Engineer: The target is a SKP1-like protein from Mesangiospermae.

Target sequence: MATEKKMITLKSADGEIFEVEEAVALESQTIKHMAEDDCVDNAIPLPNVESHVLAKVIEYCRKHVELAANDENKDTVKEFNDDFVNEIKADQSVLFDTILAANYLNIKSLLDLTCQTVADMIKGKAPEEIRKTFNIHNDFTPEEEAEIRKENEWAFE

Starting binder sequence: MSFSKFLLEYAIEIIKILLKYFGKDPSGYEVVKIIFKKLYKDMDEEDKKFIKFLMKEFKKEWKKLQ

This is the structural model for those sequences.
């Protein structure tokens, strides 16, 4: 009848349990290697990924498995990717945490997508526009900023 | 190598952002290298020198936080 889907249980850093289809979980090379070591009977702990970020990562992976299964073209994949990054970049801590999670979980397509998003947000912008885009407010003290300038002034002569 | 004062201000803002989000993460430098490669891809020679300067300065500041 219907092929029974194998499920992988994941445990986020903050302890939330996620049950995902095996194909979705195996989008992560890290999880794939852990599953190959016969860890699948217990929840696979992901100590570096909080639950709200893991939910976004799973959403990405599940959609990409779905799109591949339906043989969707590049334009449909691009539409999803554009919508996905537009959503997560509205909260930049989520964007940057998703980058770190994609790196920890070795999800190359997600890492590439999210790093490109940050690069595009920086590219071609003036300093004051970058400050507005990333909501940067006095992250360095005047002393720290002066030290960076002092250490590098000769390079800017 | 010489950069304008405008580029120094630009560099400082980029370093602030990347240190804010990646500065204390042990894999932060590796992730930031990927971001810089994306910035580097379609650049002329002067811009490539600027990005190499950013990578050097980010690595220096990142190491202080480890």
């Amino acid at each position: 009848m219907a092929t029974e889907k194998k499920m992988i249980t994941l445990k986020s850093a903050d302890g939330e349990i996620f049950e995902v289809e095996e194909a979705v979980a195996l989008e992560s090379q890290t999880i794939k290697h852990m599953a190959e070591d016969d860890c699948v009977d217990n929840a696979i702990p992901l100590p570096n990924v909080e639950s709200h970020v893991l939910a976004k990562v799973i959403e990405y992976c599940r959609k990409h498995v779905e799109l591949a299964a339906n043989d969707e073209n590049k334009d449909t994949v691009k539409e999803f990717n554009d919508d996905f990054v537009n959503e997560i970049k509205a909260d930049q801590s989520v964007l940057f945490d998703t980058i770190l999670a994609a790196n920890y979980l070795n999800i190359k397509s997600l890492l590439d997508l999210t790093c490109q998003t940050v690069a595009d947000m920086i590219k071609g912008k003036a300093p004051e526009e970058i400050r507005k885009t990333f909501n940067i407010h006095n992250d360095f003290t005047p002393e720290e900023e002066a030290e960076i300038r002092k250490e590098n002034e000769w390079a800017f002569e | 190598m010489s950069f304008s004062k405008f580029l120094l201000e630009y560099a400082i803002e980029i370093i602030k952002i990347l240190l804010k989000y990646f500065g204390k993460d042990p894999s932060g430098y590796e992730v930031v290298k990927i971001i810089f490669k994306k910035l580097y891809k379609d650049m002329d020679e002067e811009d490539k020198k600027f990005i190499k300067f950013l990578m050097k300065e980010f690595k220096k500041e990142w190491k202080k936080l480890q």

Analyst: All structures and binding changes here come from computation, not from measurement.

Engineer: What is the expected effect of K to D at binder position 38?

Analyst: It is expected to diminish binding, so the starting design remains the current lead. In helix 2, the binder's K38 lies against the target's D112 and Q116, forming a salt bridge with D112. Aspartate loses that bridge, and new hydrogen bonds to target Q116 and K123 apparently don't compensate. A negative charge probably suits the neighborhood of D112 poorly.

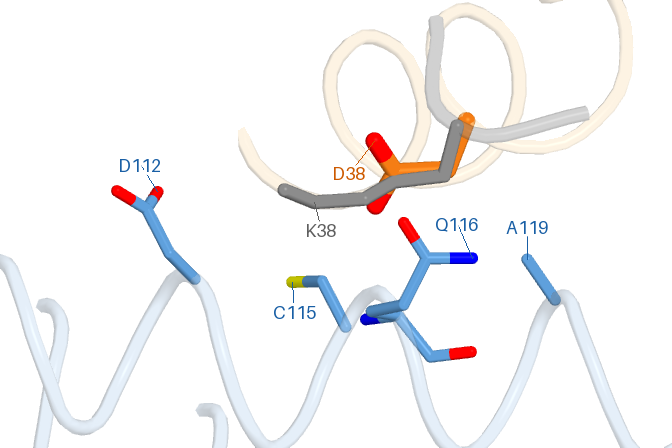
K to D at position 38, with the old side chain gray, the new one orange and target D112, C115, Q116 and A119 blue. Each close-up shows one of several predicted models, with close polar atoms joined by dashes; some don't hold up in repeat predictions, and the text doesn't count them.

Engineer: Do F to L at position 6 and Y to I at position 21 make the binder less effective?

Analyst: No, it is predicted to be about equally effective, and neither is kept. Both sit in helix 1. Position 6 loses its hold on target A126 and P127, while position 21 keeps target F96 and trades Q92 for F134 and I136. The binder also shifts, so gains and losses may cancel.

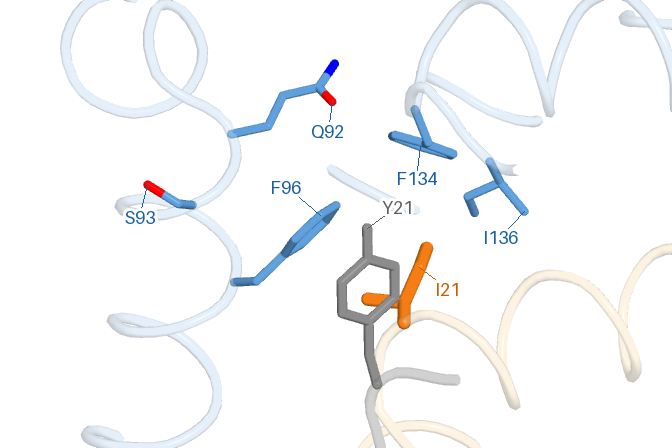
Y to I at position 21, with target Q92, F96, F134 and I136.

Engineer: Should affinity increase with I to G at position 12, I to S at 34, F to K at 53 and E to S at 57?

Analyst: No, a large decrease is expected. Each helix gives up packing: position 12 leaves target E145, position 34 leaves target L111 and only grazes C115, and position 53 leaves target N152 and F156. Binder S57 gains a hydrogen bond to target N152. Losing so much hydrophobic surface is the likely cause, though no single substitution can be blamed.

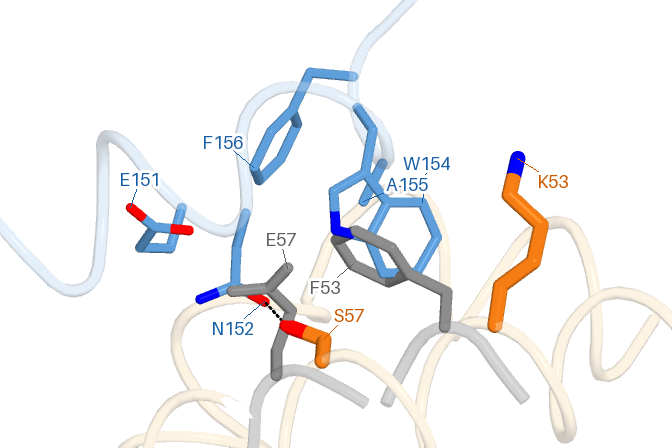
E to S at position 57 and F to K at 53, with target E151, N152 and F156.

Engineer: How would I to Q at position 12, K to E at 16, I to L at 17 and F to H at 22 change the interaction?

Analyst: They would greatly weaken it, according to the prediction. The original helix 1 residues cover target E145, F140 and hydrophobic patches around F134 and F96. The mutant can't be placed reliably on the target, so there are no new contacts to explain the loss.

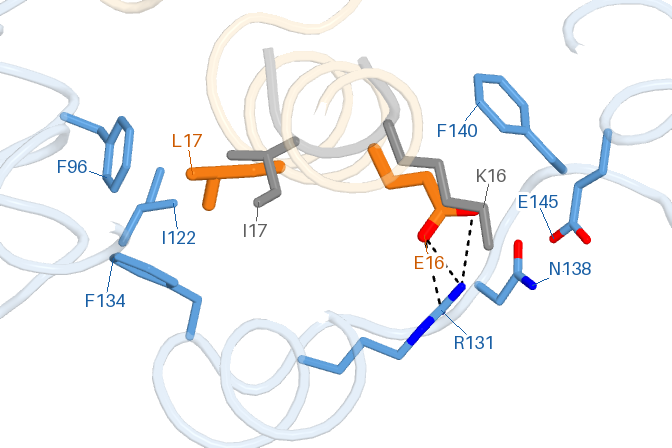
I to L at position 17 and K to E at 16, with target F96, F134, F140 and E145.

Engineer: Say what Y to M at position 21 and D to R at 25 do to the interaction.

Analyst: Nothing notable; the modelled interaction holds, and the current lead stays. Methionine keeps target F96 but loses Q92. In the loop after helix 1, arginine still rests on target L100 and replaces a hydrogen bond to Y104 with a salt bridge to D97. Binder S27 loses its hydrogen bond to target N103. It looks like an even trade.

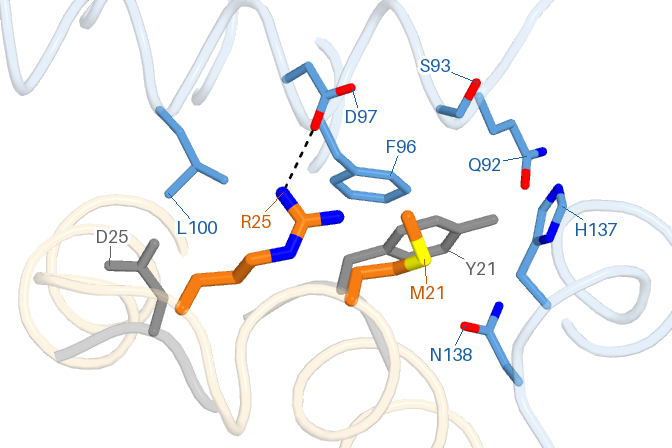
Y to M at position 21 and D to R at 25, with target Q92, F96, D97 and L100.

Engineer: For tighter binding, is it worth synthesizing Y to M at position 21, K to R at 38, E to L at 57 and E to A at 61 together?

Analyst: No, that mutant is predicted to bind far worse. Methionine again keeps target F96, and arginine preserves the bridge to target D112 while hydrogen bonding to Q116. In helix 3, leucine reaches target I148, and position 61 has no lasting contact either way. These contacts don't explain the drop.

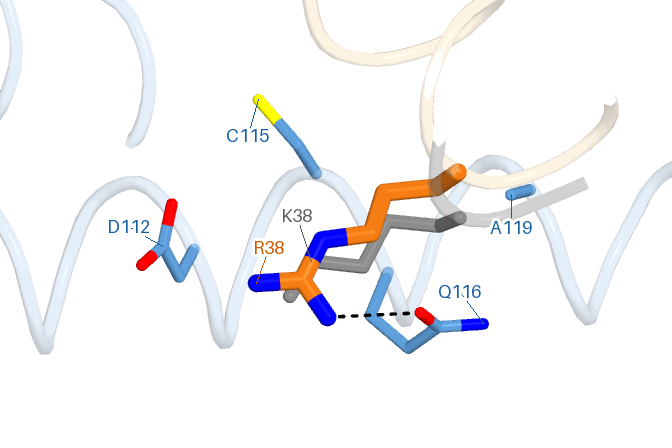
K to R at position 38, with target D112 and Q116.

Engineer: What effect should I expect from I to L at position 17 alone?

Analyst: It is expected to enhance binding, and this mutant becomes the current lead. From helix 1, isoleucine touches target I130, F134 and I136, whereas leucine keeps F134 and reaches F96 and I122. Binder K20 also gains a hydrogen bond to the backbone of target N135. Leucine branches farther from the main chain, which may fit this hydrophobic pocket better. Its earlier appearance in a much weaker mutant shows how grouped substitutions can hide a useful one.

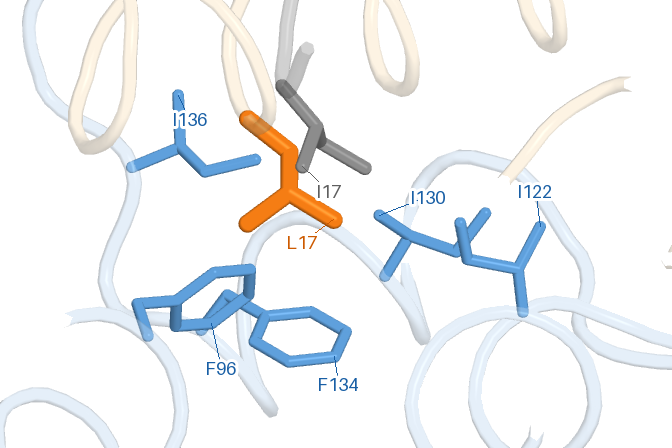
I to L at position 17, with target F96, I122, I130, F134 and I136.

Engineer: Do I to L at position 12 and Y to I at 21 render that lead less effective?

Analyst: Yes, it is predicted to be less effective, so both are dropped. Position 12 moves from target F140 and E145 to I148, while position 21 stays on target F96. Despite some gains elsewhere, binder K16 loses its salt bridge to target D139, and binder F22 comes off target F96. Those losses along helix 1 may be responsible.

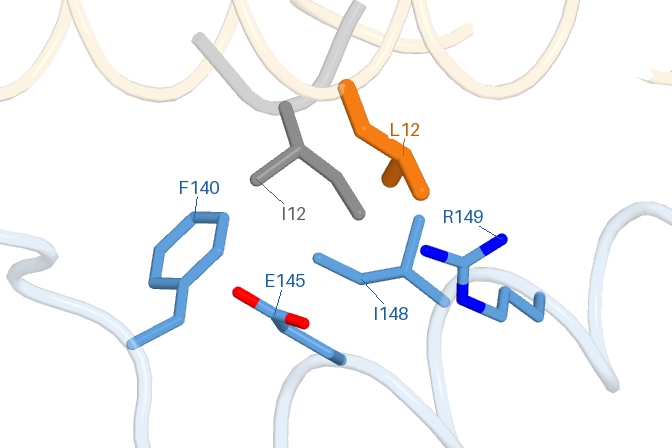
I to L at position 12, with target F140, E145 and I148.

Engineer: Is Y to V at position 21 expected to increase affinity?

Analyst: No, a decrease is expected. Valine still touches target F96, but binder K16 loses its bridge to target D139, and binder K20 its hydrogen bond to the backbone of target F134. The cost may therefore be indirect, outweighing new contacts near the binder's N-terminus.

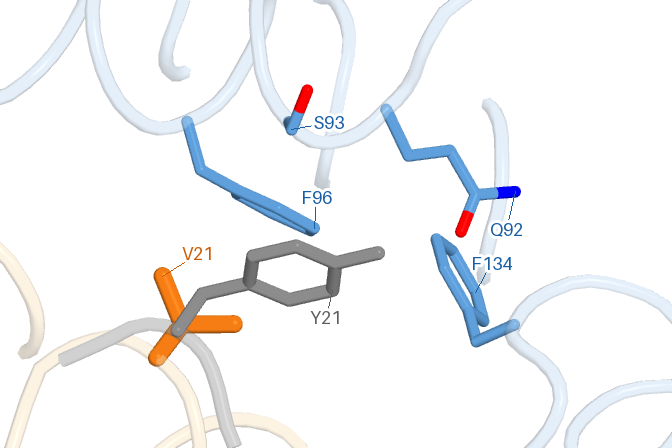
Y to V at position 21, with target F96 and F134.

Engineer: How would D to E at position 25 change the interaction?

Analyst: It likely wouldn't, going by the prediction, so aspartate stays. Both acidic residues lean on target L100 from the loop, and the extra length seems to offer little.

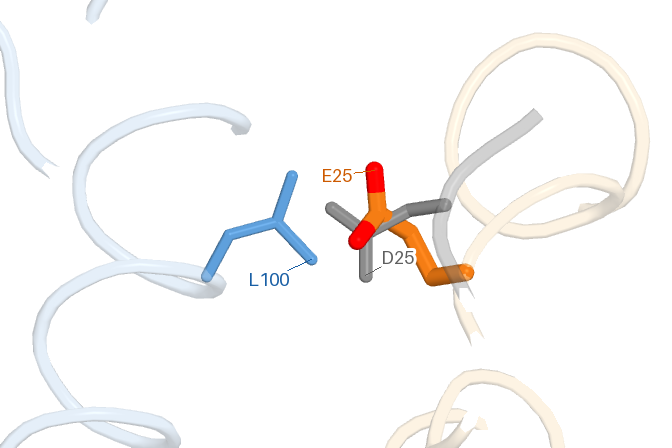
D to E at position 25, with target L100.

Engineer: Tell me what I to H at position 12 and I to L at 35 do.

Analyst: They loosen the computed interaction greatly. Histidine retains target F140 and E145, and leucine in helix 2 retains target C115 and V118. However, binder K16 and L19 both come away from target F140. A more polar residue at 12 might disturb that patch, but the altered shape at 35 could matter too.

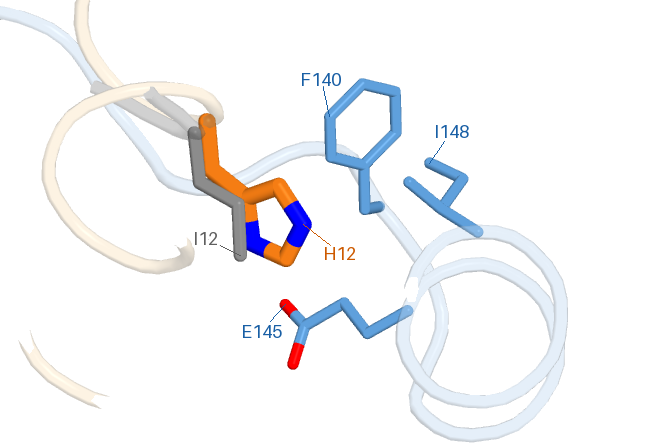
I to H at position 12, with target F140, E145 and I148.

Engineer: Is a mutant with I to V at position 14 and M to E at 43 worth making for tighter binding?

Analyst: Yes, likely so: predicted binding improves, and both join the current lead. The smaller valine in helix 1 still meets target I122, while loop position 43 makes no stable contact before or after. Binder Y10 gains packing against target K125, and binder L17 loses target I122. These small rearrangements don't clearly explain the gain or show which substitution supplies it.

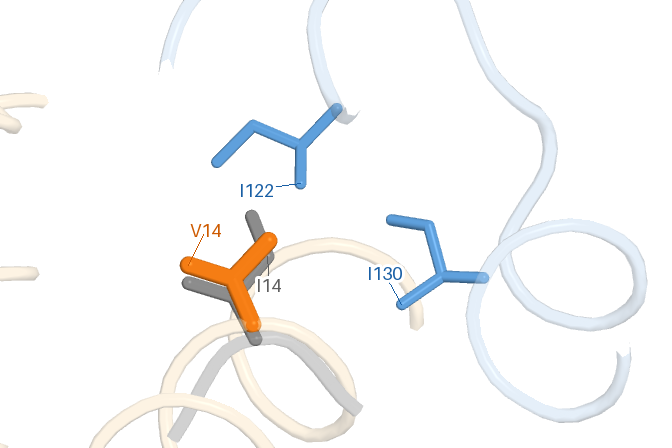
I to V at position 14, with target I122 and I130.

Engineer: What is the expected effect of Y to S at position 21, F to W at 22, E to Q at 30 and F to I at 53?

Analyst: They are expected to diminish binding sharply. Serine keeps target F96 but loses Q92 and S93. Tryptophan adds target V118 to the F96, I99 and L100 patch, glutamine in helix 2 hydrogen bonds to target N103, and isoleucine adds target A155. Binder V14, meanwhile, loses target I122. Tryptophan's bulk might unsettle nearby packing, but the cause isn't isolated. Added contacts alone don't ensure a better prediction.

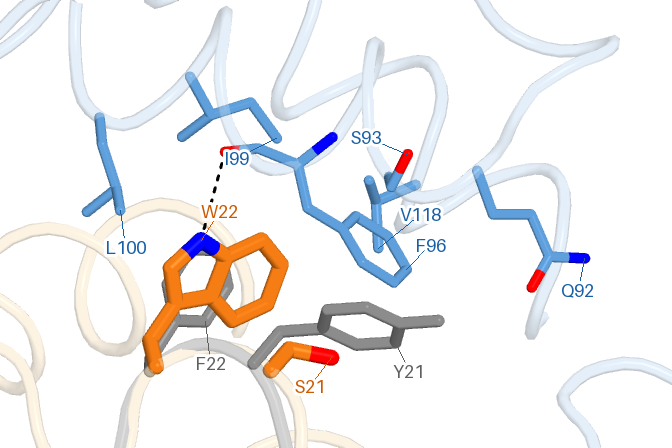
F to W at position 22 and Y to S at 21, with target Q92, F96, I99, L100 and V118.

Engineer: Is the binder less effective with F to L at position 6 and Y to L at 21?

Analyst: Yes, its predicted binding is weaker. Position 6 keeps target P127 but loses A126, and position 21 keeps target F96 but loses Q92 and S93. Binder L17 also slips off target F96. The leucines may cover less surface than the rings do in this lead, although the similar pair tried on the starting design makes little difference.

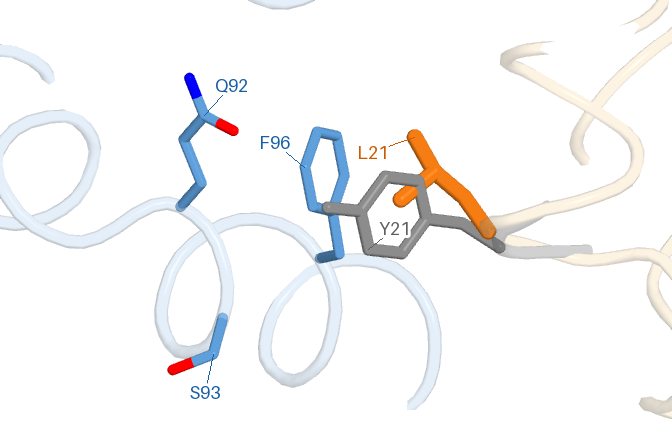
Y to L at position 21, with target Q92, S93 and F96.

Engineer: Should M to S at position 1 raise affinity?

Analyst: No change is expected, and methionine stays. Neither residue settles against the target from this end of the chain, which probably explains the indifference.

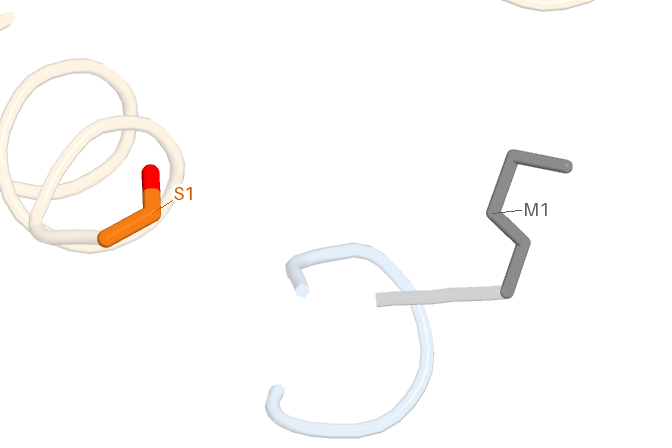
M to S at position 1, with the old binder laid onto the new pose and no target residue near enough to draw.

Engineer: How would S to K at position 2, Y to W at 10, L to I at 39 and E to R at 61 alter the interaction?

Analyst: They would strengthen the modelled interaction, and all four enter the current lead. Position 2, previously free, now lies against target A155 and F156, while binder F3 forms backbone hydrogen bonds with target A155 and E157. Tryptophan in helix 1 covers target I122 and I130, and its hydrogen bond goes to the backbone of K125, where tyrosine's goes to that of I122. Position 39 in helix 2 keeps target A119 and I122 but loses K123. Arginine at 61 keeps target F140, adds I148 and removes a negative charge near E144. Better packing and less repulsion could both help, but the credit belongs to the group.

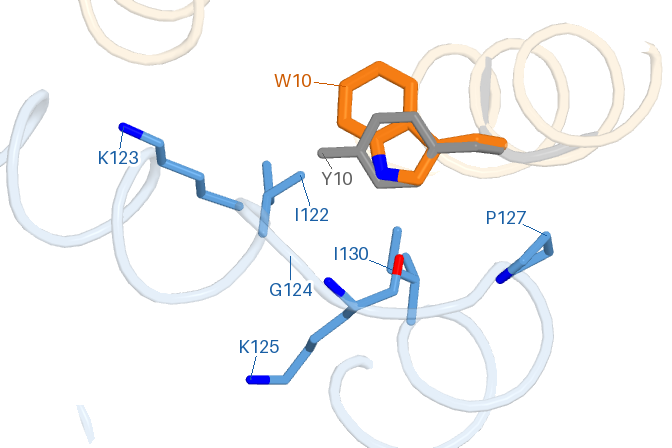
Y to W at position 10, with target I122, K125 and I130.

Engineer: Say what Y to N at position 21 does.

Analyst: Nothing notable; the predicted interaction holds, and tyrosine stays. Asparagine still touches target F96. Binder K16 loses its bridge to target D139 but also escapes the like charge of target R131, and binder K41 gains a hydrogen bond to target Q116. These may balance, and a ring at 21 appears dispensable in this lead.

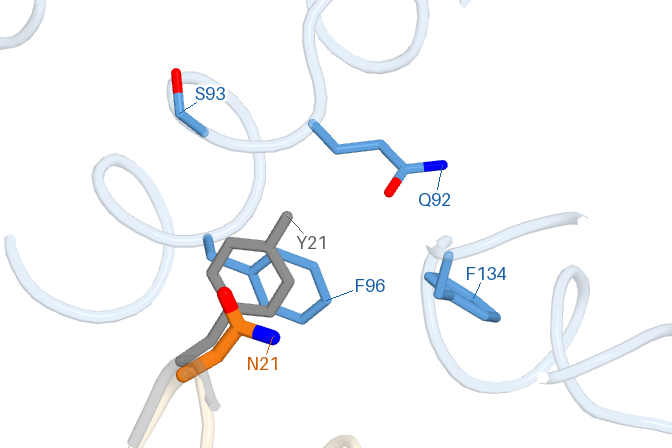
Y to N at position 21, with target F96 and F134.

Engineer: Are E to R at position 13 and L to H at 19 worth synthesizing if I want tighter binding?

Analyst: No, the pair is predicted to bind much worse. In helix 1, binder E13 forms a salt bridge with target R131. Arginine puts a positive charge beside that partner instead, though it reaches target D139. Histidine at 19 loses leucine's contact with target F140. Repulsion and lost packing are both plausible causes.

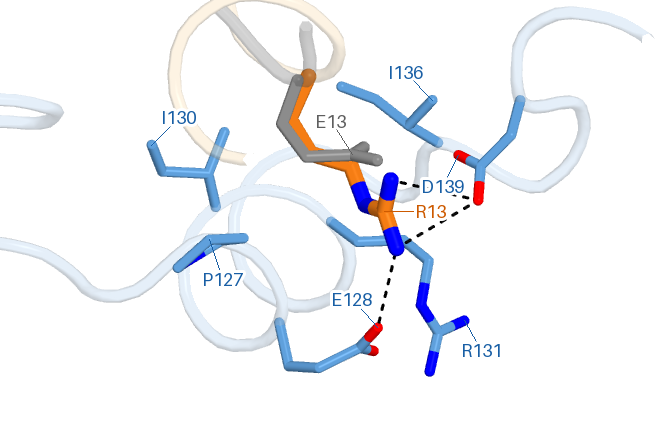
E to R at position 13, with target P127, I130, R131 and D139.

Engineer: Which design is best overall?

Analyst: The current lead, predicted to bind far better than the start, with a confidently modelled interface. It carries S to K at position 2, Y to W at 10, I to V at 14, I to L at 17, L to I at 39, M to E at 43 and E to R at 61.

Final sequence: MKFSKFLLEWAIEVIKLLLKYFGKDPSGYEVVKIIFKKIYKDEDEEDKKFIKFLMKEFKKRWKKLQ

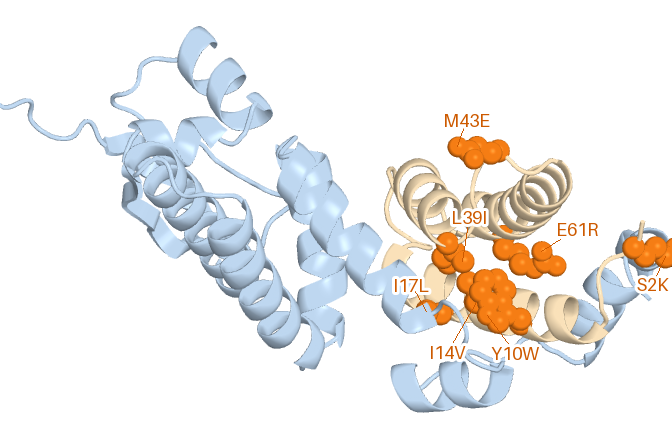
The final complex, with the target pale blue, the binder pale orange and side chains that differ from the start as orange spheres.

Engineer: What does this target want from a binder?

Analyst: The predictions favor a broad hydrophobic face with well-fitted shapes. In helix 1, binder W10, V14, L17 and F22 cover the target's I122, I130, F134 and F96, while binder I12 and L19 meet target F140. Leucine at 17 is the only gain shown in isolation. In helix 2, isoleucines at 34, 35 and 39 follow the target from L111 to I122, and binder F3 and F53 bring aromatic rings to target F156.

Around that face, they favor complementary charges: an acid at 13 for target R131, and lysines at 16 and 38 for target D139 and D112. Positions 1 and 25 tolerate the substitutions tried, while 21 varies with residue and background, and no mutant replacing its tyrosine improves on its lead. The predictions argue against reversing the charge at 38 and, on the less certain evidence of grouped substitutions, against reversing it at 13, enlarging F22, or putting tiny or polar residues at 12, 19, 22, 34 and 53.